Target, the bacterial transcriptional regulator MraZ: MFLGEFAHTIDEKGRLTVPAKFRADLAAGLVVTRSIDRCLAIYPMEEWEKLAEQVSGLPMTNRSARAFRRLVFANASDAIPDKQGRVLIPPSLREYARLDGDVVVTGLNTYVEVWNPDAWGEERERVEGDGGDIEEWAALGI

Starting design, a 63-residue minibinder: MTLEELLEGFSEEQKEAMRYLDRAYNISGMQAVSEMAEIKKESPGVMDDKLMDLFFAILLSRR

The site on MraZ combined nonpolar residues, including Ile36, Leu58, Pro59, Phe68 and Val72, with hydrogen-bonding partners such as Asp37, Gln54, Asn62, Tyr111 and Arg126. The binder met it mainly through its third and fourth helices, and all mutations below were made in the binder. The complexes were modeled and the binding outcomes predicted from them; neither was measured.

## Step 1: Gly29Pro and Leu59Val

With Gly29Pro and Leu59Val, predicted binding was about unchanged, and the starting design was kept. Gly29, in helix 3, had made a backbone hydrogen bond to target Asp37. Proline, which lacks an amide hydrogen, instead rested against target Ile36 and Asp37. Val59 preserved leucine's contact with Ile36, while binder Arg62 gained salt bridges to target Asp37 and Glu123. Gains and losses may have canceled.

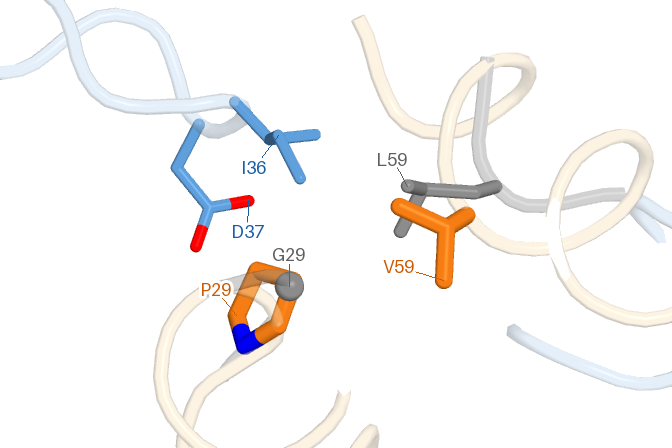
Gly29Pro and Leu59Val, with old side chains in gray, new ones in orange, and target Ile36 and Asp37 in blue. Only one of the repeated predictions is pictured each time, with dashes for its possible hydrogen bonds; a bond that most other predictions lack is treated as absent in the text.

## Step 2: Phe56His

Phe56His reduced predicted binding and was dropped. From helix 4, Phe56 had lain against target Ser64, Ala65 and Phe68. The variant could not be placed reliably, so its contacts were unknown, but a smaller, more polar ring probably suited this patch less well.

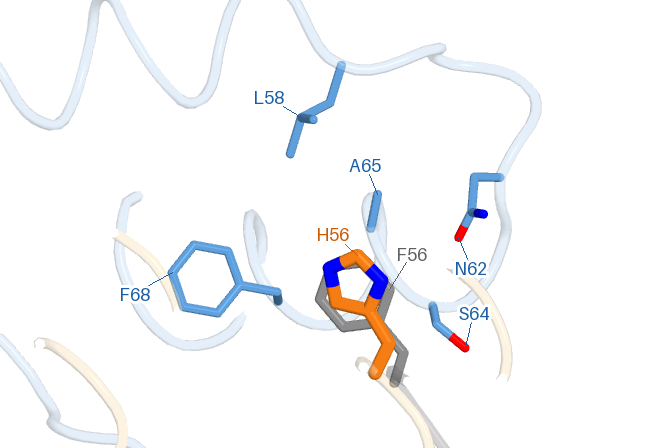
Phe56His beside target Ser64, Ala65 and Phe68.

## Step 3: Leu60Phe

Computed binding went up with Leu60Phe, making this the best design so far. Leu60, in helix 4, had made no consistent contact, whereas phenylalanine reached target Ile36, Ser64 and Phe68. Binder Arg63 also gained a hydrogen bond to the backbone of target Ile36. The larger ring likely covered nonpolar surface that leucine could not reach.

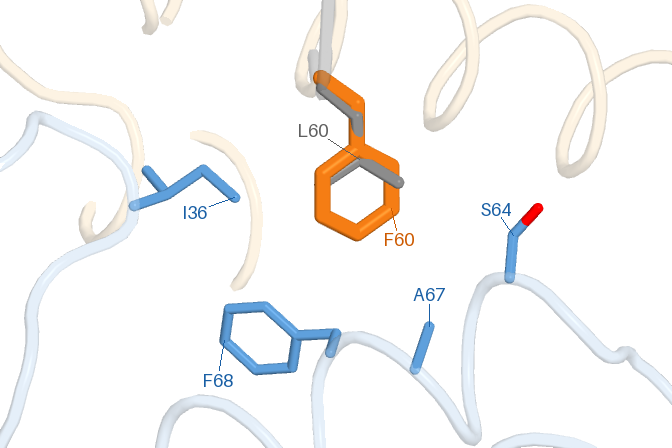
Leu60Phe with target Ile36, Ser64, Ala67 and Phe68.

## Step 4: Ser28Asn and Met30Ile

Ser28Asn with Met30Ile scored below the Leu60Phe design. Ser28, in the loop before helix 3, had hydrogen-bonded to target Tyr111, but asparagine only grazed target Ile36. Met30 had nestled among target Ser35, Tyr43, Phe68 and Val72. Isoleucine kept Tyr43 and Phe68 and otherwise met Trp48, Leu51 and Val55. The binder shifted, adding contacts along helix 3 but losing Gly29's bond to target Asp37. The new packing apparently did not repay these losses.

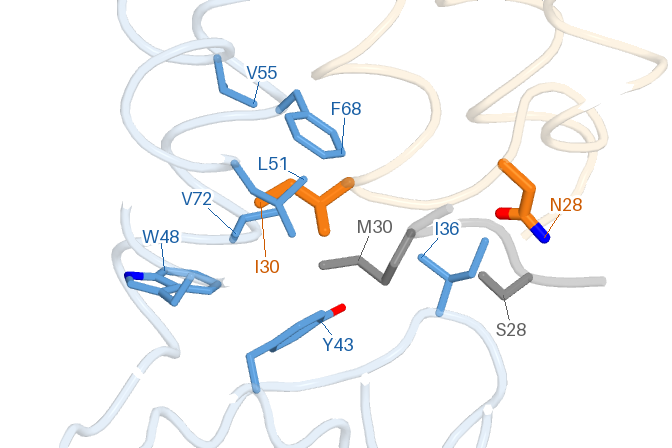
Met30Ile and Ser28Asn among target Ile36, Tyr43, Trp48, Leu51, Val55, Phe68 and Val72.

## Step 5: Ser28Asn and Leu59Phe

The calculation strongly disfavored Ser28Asn paired with Leu59Phe. The mutations replaced the serine bonded to target Tyr111 and the helix 4 leucine lying against target Ile36. No dependable binding arrangement emerged, so contacts could not show which mattered more.

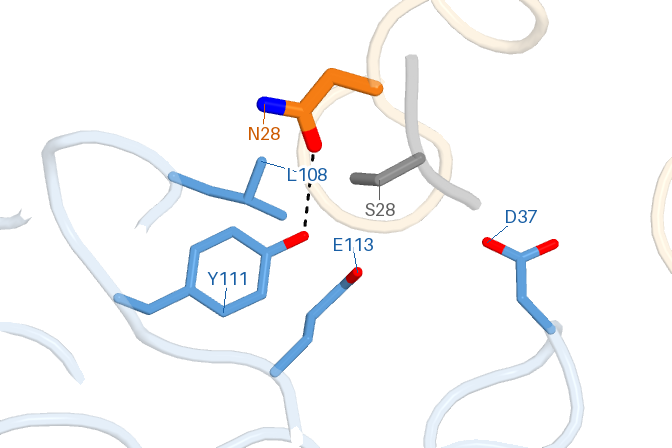
Ser28Asn near target Asp37, Leu108, Tyr111 and Glu113.

## Step 6: Ser34Asn and Phe56Pro

Ser34Asn and Phe56Pro sent computed binding sharply down. Ser34 had hydrogen-bonded to target Gln54, and Phe56 had covered target Ser64, Ala65 and Phe68. The variant's placement was uncertain. Proline would remove the aromatic surface and could distort helix 4, although its effect was not separated from that of Asn34.

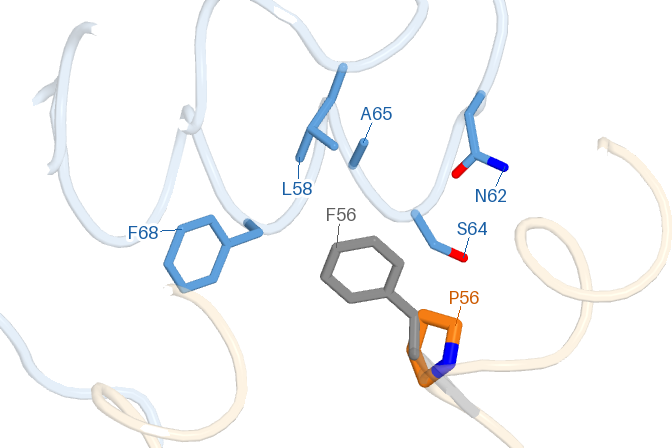
Phe56Pro, laid onto the earlier design's pose, with target Ser64, Ala65 and Phe68.

## Step 7: Ser28His

On its own, Ser28His was expected to reduce affinity. Histidine exchanged serine's hydrogen bond to target Tyr111 for one to target Asp37. Meanwhile, binder Gly29 lost its bond to Asp37, and binder Met30 left target Ser35. Despite new contacts with target Pro59 and Ser64 elsewhere, the larger side chain seemed to unsettle the start of helix 3.

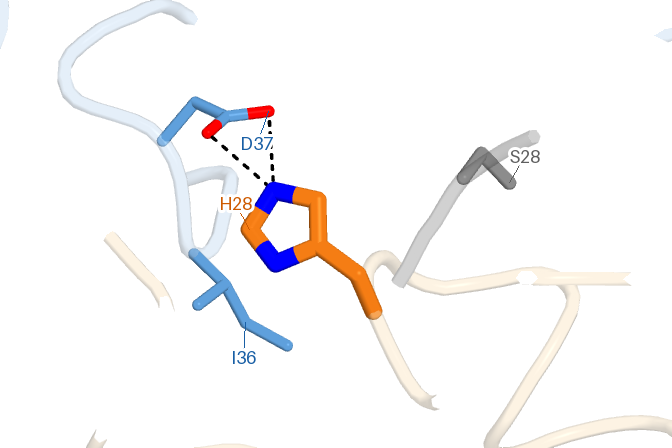
Ser28His with target Ile36 and Asp37, the old binder laid onto the new pose.

## Step 8: Asp49Ser and Leu59Tyr

Predicted binding was reduced by Asp49Ser with Leu59Tyr. Position 49 stayed at the fringe, near target Asn62, while Tyr59 only brushed target Ile36, against which leucine had sat. Binder Met30 lost target Tyr43 and binder Arg63 lost its bond to Ile36, though contacts with target Leu71 and Leu140 appeared. A poor fit of the bulky tyrosine is plausible, but it was not tested alone.

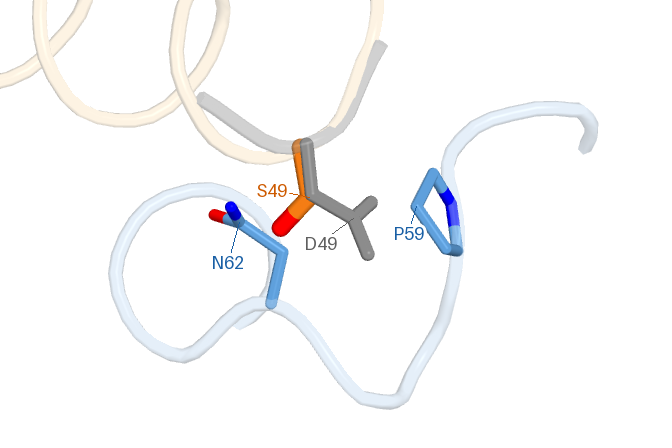
Asp49Ser beside target Pro59 and Asn62.

## Step 9: Lys40Val

Lys40Val left computed binding about level, so the Leu60Phe design remained the best so far. Both side chains leaned on target Leu58 from helix 3, suggesting that nonpolar contact mattered more here than lysine's charge. Binder Arg63 lost its bond to target Ile36 without an evident net cost.

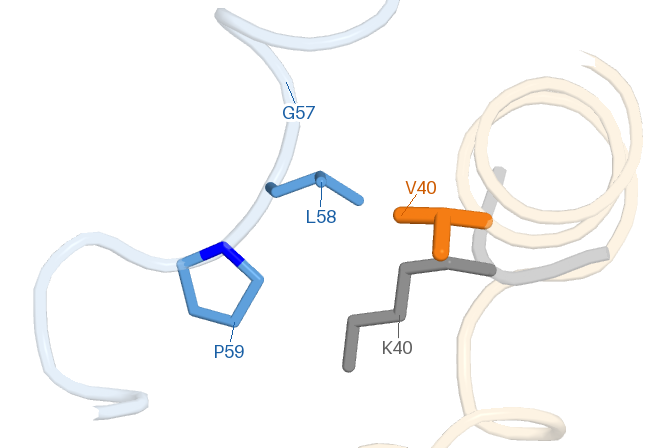
Lys40Val with target Gly57, Leu58 and Pro59.

## Step 10: Gln31Ile and Lys40Tyr

Gln31Ile and Lys40Tyr together improved predicted binding, and both were carried forward. Gln31 had only skimmed target Thr110 and Tyr111, whereas isoleucine settled against Tyr111. Farther along helix 3, Tyr40 kept the contact with target Leu58 and extended to Pro59. Binder Asp49 gained a hydrogen bond to target Asn62, while Met30's contact with target Tyr43 and Arg63's bond to target Ile36 disappeared. Aromatic rings pair well with both aliphatic side chains and proline, so either mutation could have supplied the gain.

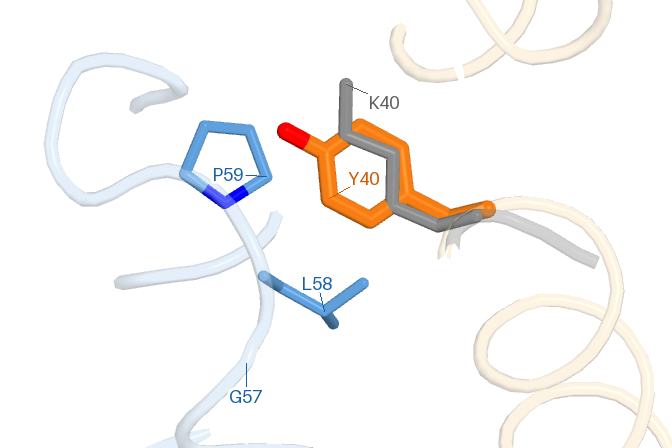
Lys40Tyr with target Gly57, Leu58 and Pro59.

## Step 11: Met1Gln and Tyr25Ala

Adding Met1Gln and Tyr25Ala was favored by the calculation, and the result became the best design so far. Position 1 had no lasting target contact before or after, and alanine removed Tyr25's faint touch on target Arg126 from helix 2. Binder Ser34 gained a backbone hydrogen bond to target Gln54, while binder Asp49 lost its bond to target Asn62. These contacts did not clearly explain the improvement.

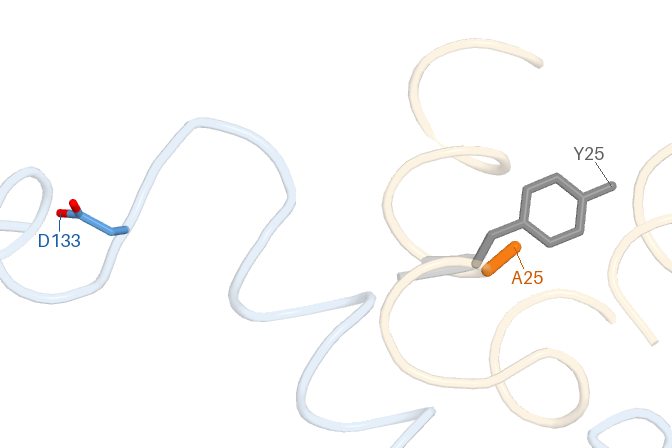
Tyr25Ala with target Asp133.

## Step 12: Met30Ala and Arg63Leu

Met30Ala with Arg63Leu scored far below the step 11 design. Alanine gave up methionine's packing against target Ser35, Phe68 and Val72, probably leaving a gap. At the binder's C-terminus, Arg63 had contacted target Ile36 and Arg38 and, in that design, bonded to the Ile36 backbone. Leucine retained only the Ile36 packing. Binder Ser28 and Ile31 also lost their hold on target Tyr111, and binder Glu38 its bond to target Gln54. New bonds to target Arg126 and Glu136 did not make up the difference, and neither mutation was isolated.

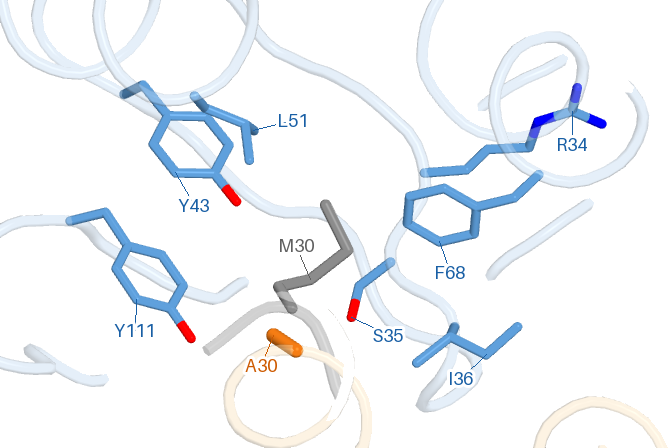
Met30Ala among target Ser35, Ile36, Tyr43, Phe68 and Tyr111.

## Step 13: Asn26Arg and Ser28Val

Computed binding went down steeply with Asn26Arg and Ser28Val. Position 26, in helix 2, kept its backbone hydrogen bond to target Arg126. Valine, having no hydroxyl, lost serine's bond to target Tyr111, and binder Ile31 also slipped off that residue. Repulsion may have added to the cost, since binder Arg63 now lay near target Arg126 and Arg26 brought another positive charge.

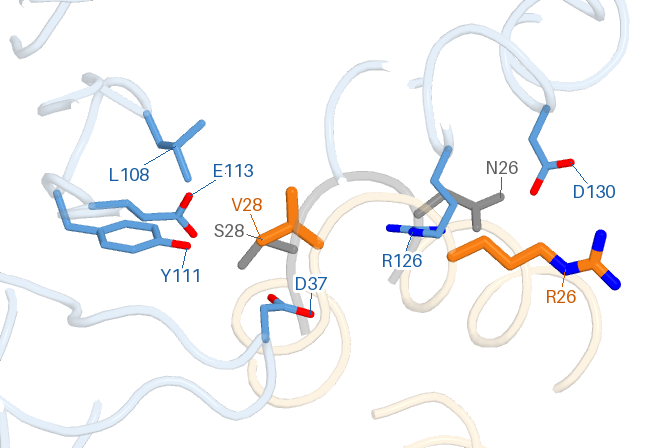
Ser28Val and Asn26Arg with target Asp37, Leu108, Tyr111, Glu113 and Arg126.

## Step 14: Glu38Arg and Tyr40Ala

Glu38Arg and Tyr40Ala were disfavored by the calculation. Arginine did not reproduce glutamate's hydrogen bond to target Gln54. Alanine scarcely reached target Leu58, whereas tyrosine had covered both Leu58 and Pro59. Binder Met52 picked up a contact with Leu58, but helix 3 had loosened at two points, either of which could explain the decline.

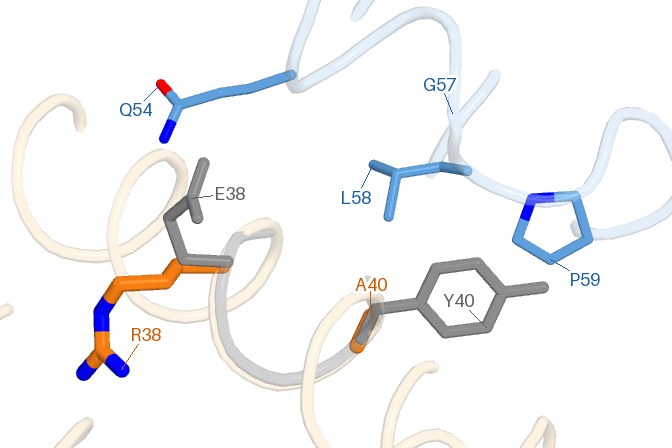
Tyr40Ala and Glu38Arg beside target Gln54, Gly57, Leu58 and Pro59.

## Step 15: Ile39Leu and Asp49Glu

Ile39Leu with Asp49Glu left predicted binding essentially unchanged, and neither was kept. Position 39 stayed out of regular contact, and position 49 remained marginal beside target Asn62. Binder Ser34 lost its backbone bond to target Gln54, but these conservative changes at the periphery appeared to be tolerated.

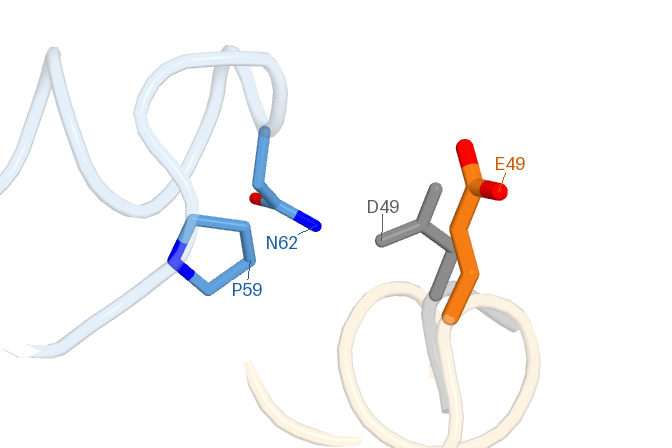
Asp49Glu near target Pro59 and Asn62.

## Step 16: Ser28Phe

Ser28Phe was expected to reduce affinity greatly. The ring found nonpolar contacts with target Leu108 and Ile142 but forfeited the hydrogen bond to target Tyr111. Together with the histidine result, this suggested that the loop position needed a small side chain able to make that particular bond.

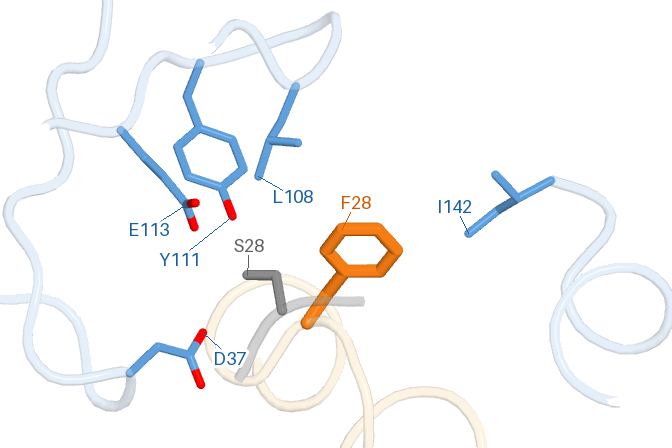
Ser28Phe among target Asp37, Leu108, Tyr111, Glu113 and Ile142.

## The final design and the target's preferences

The best design overall came from step 11 and carried Met1Gln, Tyr25Ala, Gln31Ile, Lys40Tyr and Leu60Phe. Its predicted binding was far better than that of the start, and its interface was modeled with confidence.

Final sequence: QTLEELLEGFSEEQKEAMRYLDRAANISGMIAVSEMAEIYKESPGVMDDKLMDLFFAILFSRR

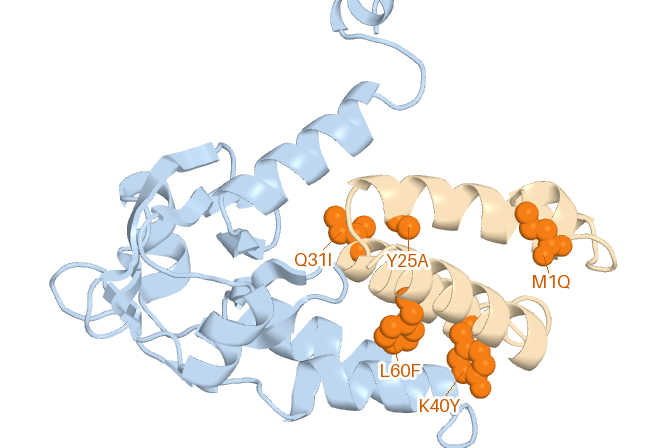
The whole final complex, with the target in pale blue, the binder in pale orange, and side chains that differ from the start as orange spheres.

The predictions favored a nonpolar core built from binder Met30, Val33, Phe56 and Phe60 around target Phe68, with an aliphatic residue at binder position 59 against target Ile36. Single mutations supported phenylalanine at both 56 and 60. Binder Ile31 and Tyr40, favored as a pair, extended the packing to target Tyr111 and Pro59. Among polar positions, binder Ser28 had the clearest support, with its small hydroxyl side chain bonded to target Tyr111. Further hydrogen bonds joined binder Asn26 to target Arg126, Gly29 to target Asp37, Ser34 and Glu38 to target Gln54, Asp53 to target Asn62, and Arg63 to target Ile36.

The calculations argued against larger residues at binder position 28 and histidine at 56. Less directly, paired mutations cautioned against proline at 56, aromatic rings at 59, alanine at 30 or 40, and replacing Glu38 or Arg63.